The target was an archease domain-containing protein from an unclassified member of Candidatus Omnitrophota, and the sequence used may represent a single domain of it. The binding site lay along a helix bearing acidic and aromatic side chains, and extended onto a neighbouring strand and its flanking loops.

Target sequence: MKRYEQFPHTADIGVRAFGRDLKELFENAAFAMFDVIADLEGLKSSIEEKFELKAESYEELLVAWLDELLYNFYTKQIIFSEFKVDEIAENRIKARAFGRSVGANRNRLKTEIKAATYHNLEIKKKDSGYEVEIVFDV

Starting design, a minibinder of 67 residues: GITLREQAIIFALLFYIVLREEGIKVTKKSDELAREAFEEFRRLAKENGIEFDPEIARAYIKAYLGL

This is the structural model for those sequences.
Amino acid sequence: MKRYEQFPHTADIGVRAFGRDLKELFENAAFAMFDVIADLEGLKSSIEEKFELKAESYEELLVAWLDELLYNFYTKQIIFSEFKVDEIAENRIKARAFGRSVGANRNRLKTEIKAATYHNLEIKKKDSGYEVEIVFDV
Amino acid sequence: GITLREQAIIFALLFYIVLREEGIKVTKKSDELAREAFEEFRRLAKENGIEFDPEIARAYIKAYLGL
């Protein structure tokens, strides 16, 4: 199963992420966001960041997860390329992200993302798992 | 250094993070509020010779929201 696909959306960027369960959906959504931000091919992780976040719904939790990763990208200069969701419930997520310093890897950077948005955000349950369309503000 | 554009992005993300931490619903109006807060924060920082610092920005955002 593919992790995500990009879809047309005005001047912003939209991705459709997939997962067999919600853990994988959140992992693949994060991967999709960073694959928009940078060329991840062959990038080896050396940095681990841990996250524990709360929200009032899965959709709100997804945006919180993505925004927190973006915040760390900008403030700590880390390109994340691997993600592991350890625990997820409707109101909380516990996860790890793995990446490498931008530093010598700045030539990998592609697209600036300002935030994940709530535009038509709905996690859909399908026979094969879950999917979500996410619009990034660029 | 952190560009003005990056400062705006960091500030907006931090604004949303603070809203969520305090249990305040993030809406479309939050984008407008974040931009307004950032412009005021920039003005005050310039007047006082303060460089952009996410920790100072966080404190400002909490004050801006009445927290």
């Amino acid at each position: 199963m593919k992790r995500y696909e990009q879809f047309p959306h005005t001047a912003d960027i939209g991705v459709r992420a997939f997962g067999r369960d919600l853990k994988e959906l959140f992992e693949n959504a994060a991967f999709a966001m960073f694959d928009v931000i940078a060329d991840l091919e062959g990038l080896k992780s050396s940095i681990e960041e841990k996250f524990e976040l709360k929200a009032e719904s899965y959709e709100e939790l997804l945006v919180a997860w993505l925004d927190e990763l973006l915040y760390n990208f900008y403030t700590k200069q880390i390109i994340f390329s691997e993600f592991k969701v350890d625990e997820i419930a409707e109101n909380r997520i516990k996860a790890r992200a793995f990446g490498r310093s931008v530093g010598a890897n700045r030539n990998r950077l592609k697209t600036e993302i300002k935030a994940a948005t709530y535009h038509n955000l709905e996690i859909k349950k399908k026979d094969s798992g879950y999917e979500v369309e996410i619009v990034f503000d660029v | 250094g952190i560009t003005l554009r990056e400062q705006a992005i960091i500030f907006a993300l931090l604004f949303y993070i603070v809203l969520r931490e305090e249990g305040i619903k993030v809406t479309k109006k939050s984008d407008e509020l974040a931009r307004e807060a950032f412009e005021e924060f920039r003005r005050l920082a310039k007047e006082n010779g303060i460089e952009f610092d996410p920790e100072i920005a966080r404190a400002y955002i909490k004050a801006y929201l009445g927290l």

All structures and outcomes described here were computed, and none was measured in an experiment.

The starting design engaged the target mainly through its first helix. Binder residues Ile9, Ile10, Leu13, Leu14 and Ile17 formed a nonpolar face around the target's Tyr71 and Tyr74. Toward either end of that face, the binder's Arg5 and Arg20 formed salt bridges with target Glu112 and Asp67, respectively. Each variant was made from, and compared with, the best design up to that point, called the parent sequence.

## Variant 1: I2F

The predicted interface after I2F was plausibly more stable. Ile2, in the loop preceding the binder's first helix, had made no lasting contact with the target, whereas Phe2 rested against target Thr75. The broader aromatic side chain probably reached surface that isoleucine could not cover. The mutation was carried forward.

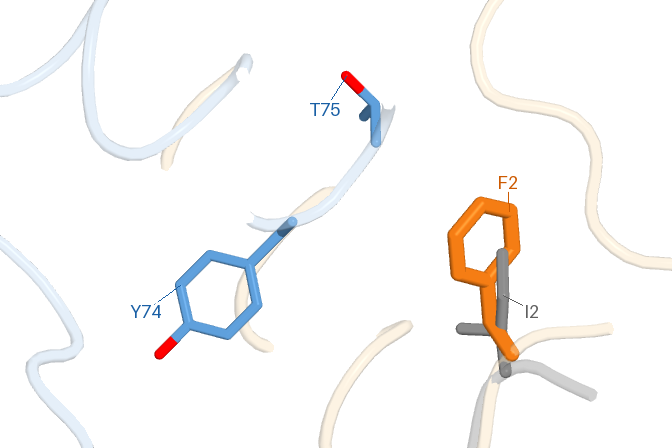
The I2F mutation beside target Tyr74 and Thr75, with the old side chain in gray, the new one in orange and target residues in blue. Throughout, dashed lines are the polar contacts of just the one model drawn; some don't hold up in repeat predictions, and the text doesn't count them.

## Variant 2: F2L

Predicted binding after F2L was worse than that of the parent sequence. Leu2 gave up the contact with target Thr75 and only grazed Tyr74. Elsewhere, binder Arg20 lost a hydrogen bond to target Tyr118, and binder Pro54 no longer met Thr75. Since neither leucine nor isoleucine matched phenylalanine, the ring appeared to offer more than hydrophobicity alone. Phe2 was retained.

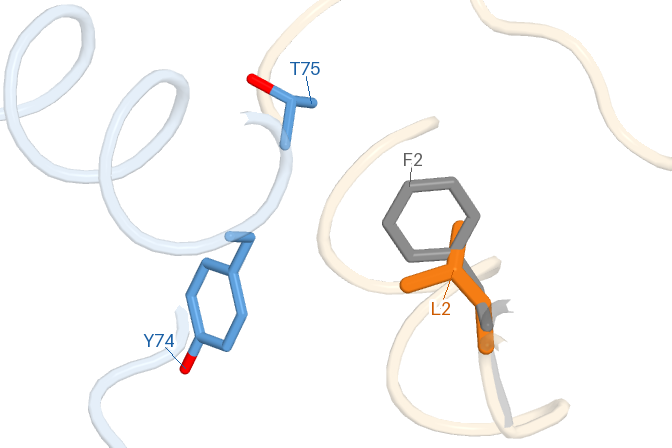
The F2L mutation with target Tyr74 and Thr75.

## Variant 3: I17Y

When I17Y was modelled, it appeared to impair binding severely. Ile17, in the first helix, had lain against target Tyr71, but the variant could not be placed on the target with confidence, leaving its contacts unknown. A rigid, bulky ring may have been hard to accommodate so close to the target helix. The parent sequence was kept.

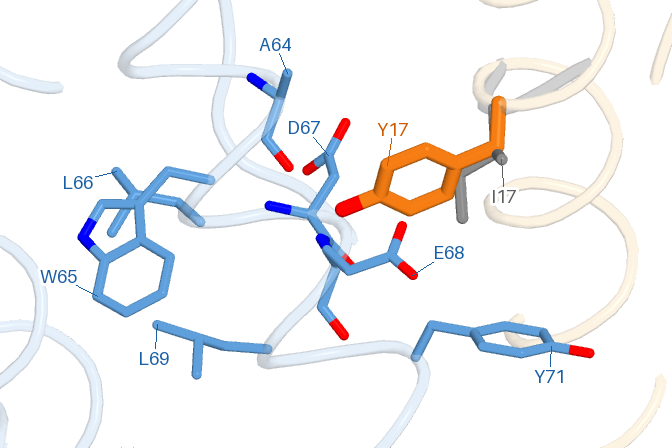
The I17Y variant superimposed on the parent's pose, near target Ala64, Asp67, Glu68 and Tyr71.

## Variant 4: L13V

After L13V, the computed affinity was much lower. Leu13 had occupied the middle of the binding helix, touching target Asp67, Leu70, Tyr71, Tyr74 and Ala115. Val13 reached only Tyr71, and the binder shifted on the target. Valine is shorter and branches closer to the backbone, so it probably could not fill the space between the target's helix and strand. Leu13 stayed.

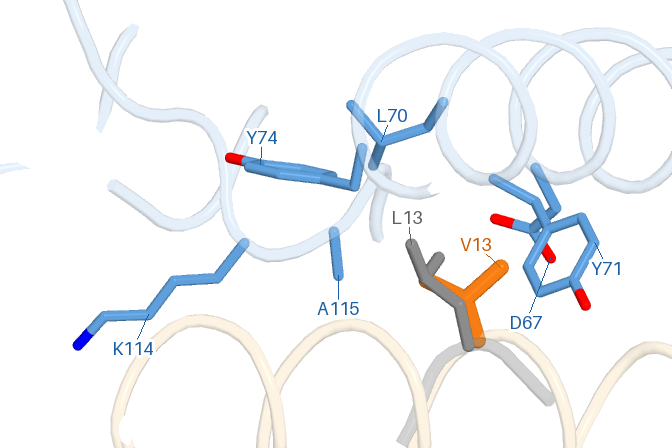
The L13V mutation among target Asp67, Leu70, Tyr71, Tyr74 and Ala115.

## Variant 5: I9F

The predicted effect of I9F was unfavorable for binding. Ile9, a helical turn before Leu13, had fitted against target Tyr74, Glu112 and Lys114. Phe9 kept these neighbours and added Ile113, while binder Arg5 no longer sat near the like charge of target Lys114. These apparently benign changes did not explain the result, and Ile9 was retained.

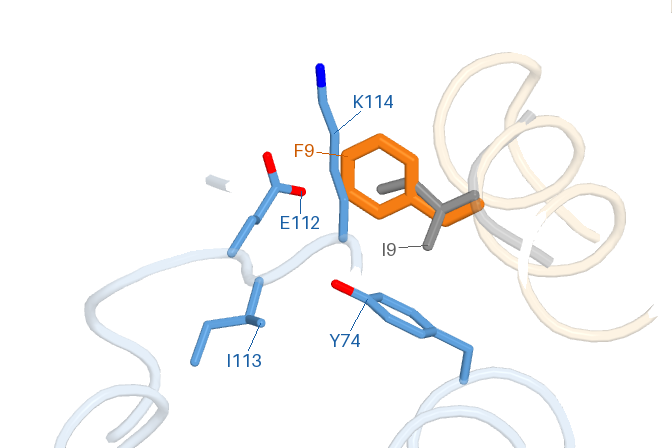
The I9F mutation with target Tyr74, Glu112, Ile113 and Lys114.

## Variant 6: R5E

The modelled interface after R5E was plausibly as stable as before. Arg5, early in the first helix, had formed a salt bridge with target Glu112 while lying close to the positive Lys114. Glu5 still touched Glu112, but now presented a like charge to it. Tolerance of a full charge reversal suggested that this mixed-charge patch gave little net electrostatic benefit. The mutation was not adopted.

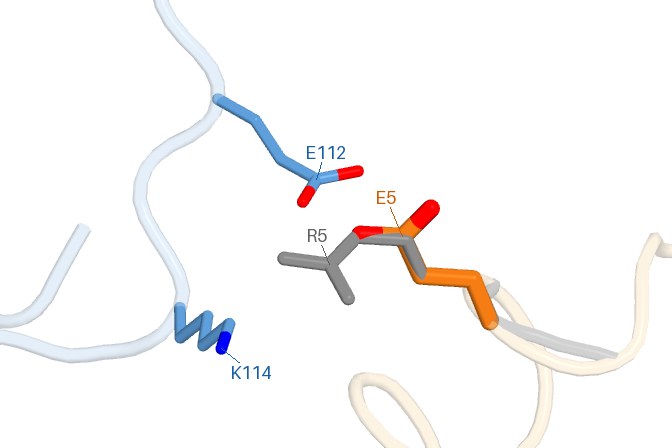
The R5E mutation beside target Glu112 and Lys114.

## Variant 7: L14F

Binding after L14F was predicted to be far worse than that of the parent sequence. Leu14, in the first helix, had leaned on target Tyr71, and with phenylalanine there no reliable binding arrangement emerged. Aromatic rings can associate favorably, but they need suitable spacing and orientation, which this position may not have allowed. Leu14 was kept.

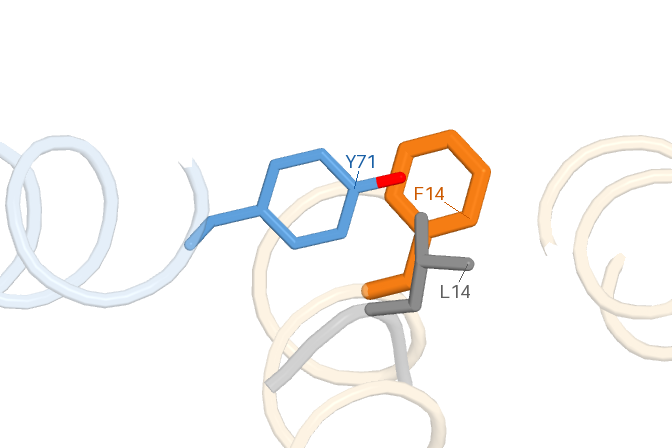
The L14F mutation next to target Tyr71.

## Variant 8: L13Y

In the model, L13Y appeared to weaken binding greatly. Leucine had nestled between the target's helix and Ala115 on its strand, whereas the tyrosine variant had no dependable placement from which to read contacts. Together with L13V, this suggested a closely fitted space, for which valine was too short and tyrosine too large or polar. The parent sequence was unchanged.

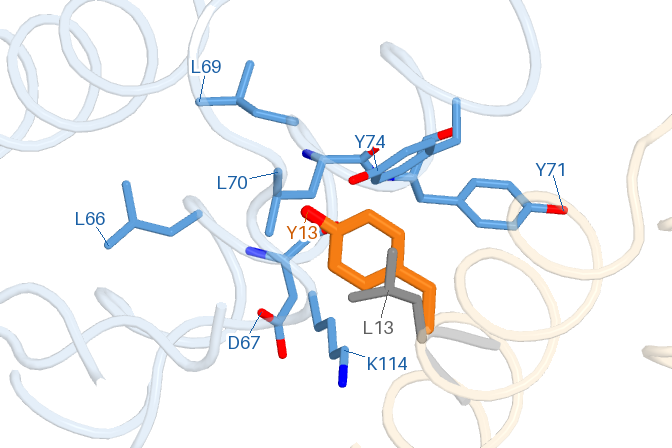
The L13Y variant superimposed on the parent's pose, with target Asp67, Leu70, Tyr71, Tyr74 and Lys114.

## Variant 9: E6V

After E6V, the expected affinity was about the same. Glu6, in the first helix, had no consistent partner on the target, and Val6 merely brushed target Tyr74 and Glu112. The new nonpolar side chain probably buried too little surface to matter. Glu6 remained in the parent sequence.

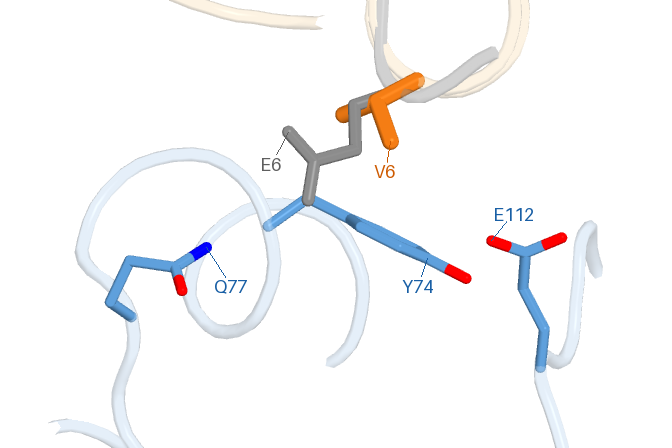
The E6V mutation near target Tyr74, Gln77 and Glu112.

## Variant 10: I17R

The computed effect of I17R was favorable for binding. Arg17 preserved the contact that isoleucine had made with target Tyr71 and added a salt bridge to Glu68. The gain came despite the loss of contacts from binder Leu13 to target Tyr74 and from binder Pro54 to target Thr75, along with the hydrogen bond from binder Arg20 to target Tyr118.

Unlike the stiff ring of tyrosine, the flexible stem of arginine could presumably follow the surface of Tyr71 while delivering a charge to the nearby carboxylate. The mutation joined I2F in the parent sequence.

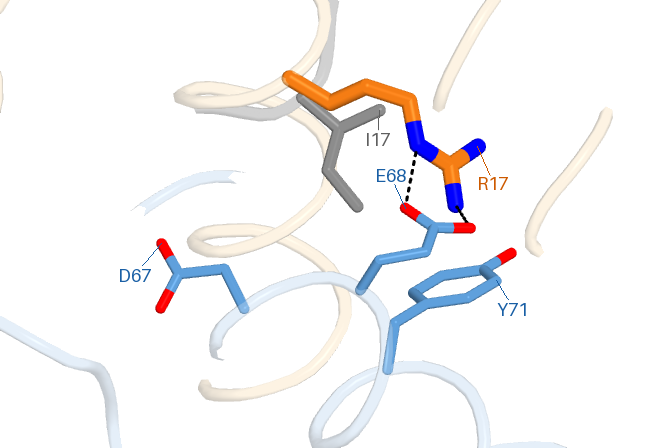
The I17R mutation with target Asp67, Glu68 and Tyr71.

## Variant 11: R20Y

The predicted interface after R20Y was plausibly much less stable. Arg20, late in the first helix, had touched target Ala64 and paired with Asp67. Tyr20 maintained the Ala64 contact but, being neutral, could not replace the salt bridge. That loss was the likely cause, and Arg20 was retained.

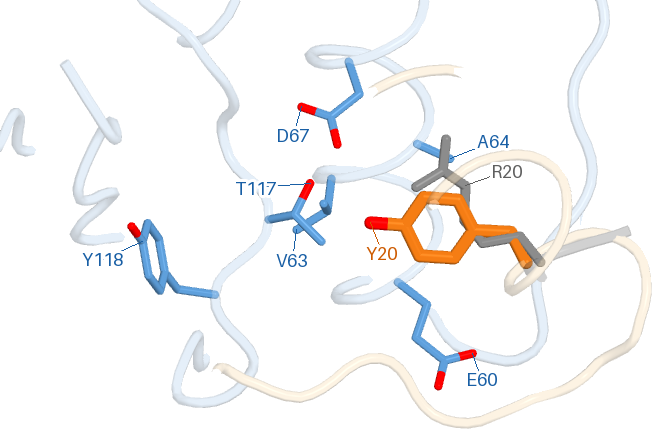
The R20Y mutation among target Glu60, Val63, Ala64, Asp67 and Tyr118.

## Variant 12: R20W

Computed binding after R20W fell far below that of the parent sequence. Trp20 spread across target Glu60, Val63 and Ala64, but the salt bridge to Asp67 was again absent. Broader packing apparently could not compensate for the missing charge pair. The mutation was set aside.

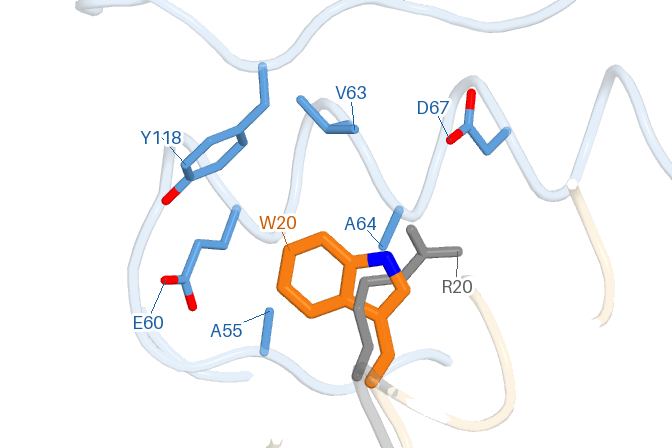
The R20W mutation with target Glu60, Val63, Ala64, Asp67 and Tyr118.

## Variant 13: L14A

When modelled, L14A appeared to leave binding essentially unaffected. Ala14 made only glancing contact with target Tyr71, against which leucine had rested, and binder Pro54 regained its contact with target Thr75. Set beside L14F, this implied that position 14 contributed little through its own packing but had limited room for a ring. The parent sequence kept Leu14.

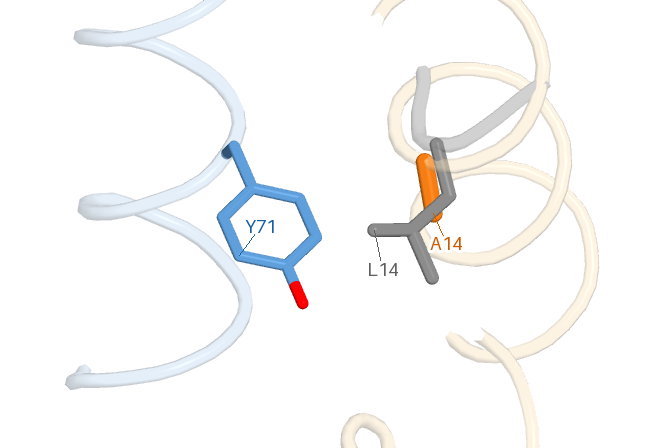
The L14A mutation beside target Tyr71.

## Variant 14: F2Y

After F2Y, the predicted affinity was roughly unchanged. Tyr2 lay against target Thr75 as phenylalanine had, and also formed a hydrogen bond to that residue's backbone. The shared ring seemed to be the useful feature, since a new hydrogen bond may only repay the cost of removing its partners from water. Phe2 stayed.

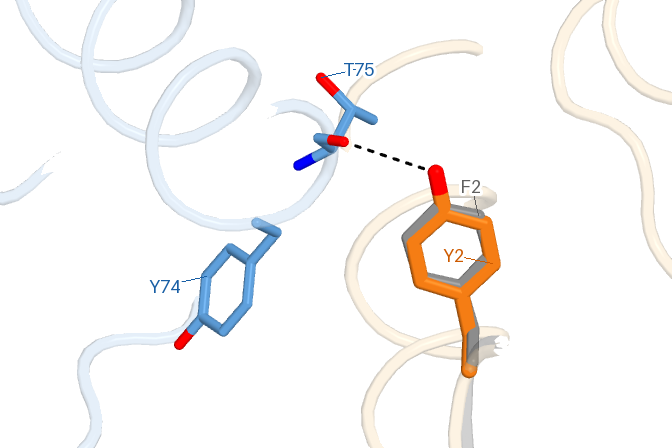
The F2Y mutation near target Tyr74 and Thr75.

## Variant 15: R20K

The modelled effect of R20K was strongly unfavorable for binding. Although still positive, Lys20 made no salt bridge with target Asp67 and only skimmed Glu60, Ala64 and Tyr118. Binder Leu13 and Val26 lost their respective contacts with target Ala115 and Tyr118, while binder Glu6 came against target Tyr74. Charge alone therefore seemed insufficient, and the substitutions at this position all pointed to a need for the reach and hydrogen-bonding geometry of arginine's guanidinium group. Arg20 was kept.

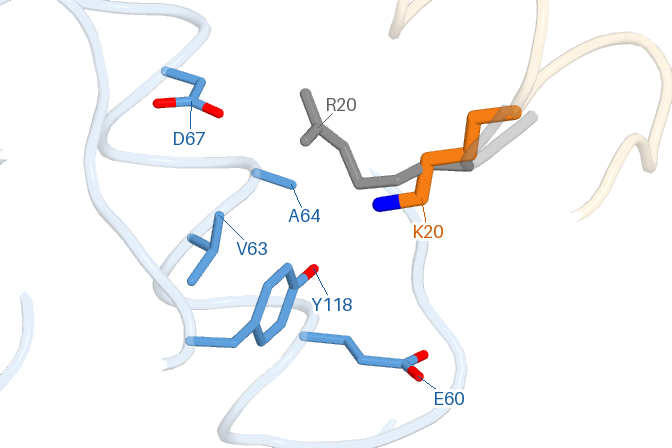
The R20K mutation among target Glu60, Val63, Ala64, Asp67 and Tyr118.

## Variant 16: Y16R

The computed interface after Y16R was plausibly more stable. Tyr16, in the first helix, had made only marginal contact with target Asp67 and Ala115. Arg16 settled against Asp67, formed a salt bridge with it and donated a hydrogen bond to the backbone of target Ala116. Binder Arg20 recovered its hydrogen bond to target Tyr118 and binder Glu6 met target Tyr74, although binder Leu13 lost touch with target Ala115.

The new arginine probably helped by engaging the target's helix and strand at once. The mutation was carried forward.

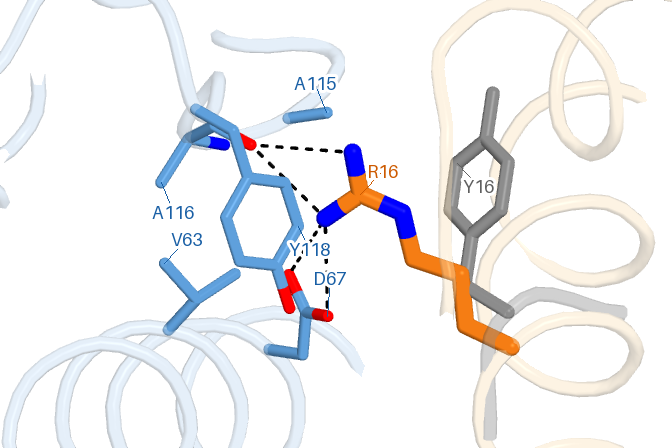
The Y16R mutation with target Asp67, Ala115, Ala116 and Tyr118.

## Variant 17: R5A

Predicted binding after R5A was on par with that of the parent sequence. Ala5 scarcely reached target Glu112, so both the salt bridge to that residue and the like-charge approach to Lys114 disappeared. As R5E had also suggested, attraction and repulsion here may have been weak or nearly balanced. Arg5 was left in place.

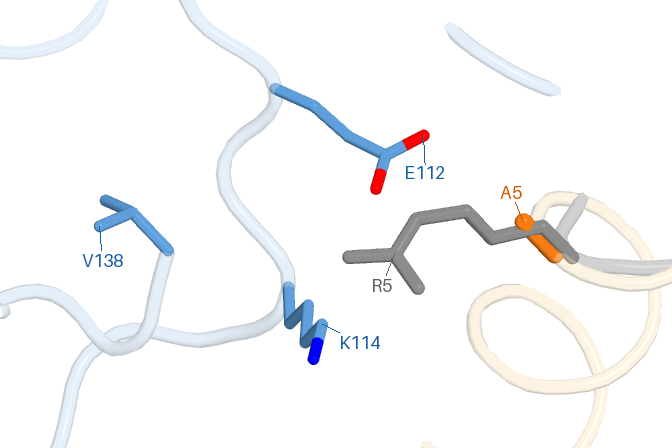
The R5A mutation near target Glu112, Lys114 and Val138.

## The final design and the target's preferences

The best design combined I2F, Y16R and I17R, and was predicted to bind far better than the starting design, with a confidently modelled interface.

Final sequence: GFTLREQAIIFALLFRRVLREEGIKVTKKSDELAREAFEEFRRLAKENGIEFDPEIARAYIKAYLGL

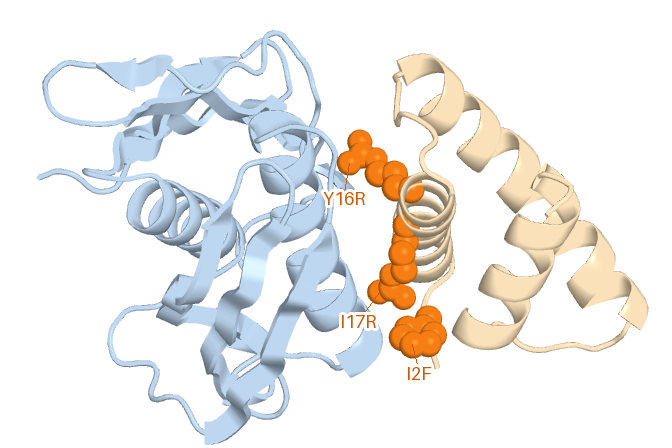
The whole final complex, with the target in pale blue, the binder in pale orange and the side chains that differ from the starting design as orange spheres.

The predictions favored a binder helix with a closely fitted aliphatic centre. Position 13 needed leucine, among the residues tried, to sit against target Asp67, Leu70 and Tyr71, and position 9 did better with isoleucine than with phenylalanine. In the preceding loop, position 2 favored an aromatic ring, either phenylalanine or tyrosine, against target Thr75.

Beside this centre, the target's acidic patch called for arginines. Binder Arg16 and Arg20 shared target Asp67 and formed hydrogen bonds to the Ala116 backbone and Tyr118, respectively, while binder Arg17 paired with target Glu68. Binder Ile10 on the target's Tyr71, Tyr74 and Thr75, Lys25 paired with its Glu60, and Val26 against its Tyr118 also belonged to the final interface, but their importance was not tested.

The predictions argued against replacing Arg20, even with lysine, against shortening Leu13, and against placing aromatic rings at positions 9, 13, 14 or 17. They were largely indifferent to the mutations tried at positions 5 and 6, and to alanine at position 14. Additional contacts did not in themselves improve predicted binding, which seemed to depend on how well each side chain's shape and charge matched the target surface facing it.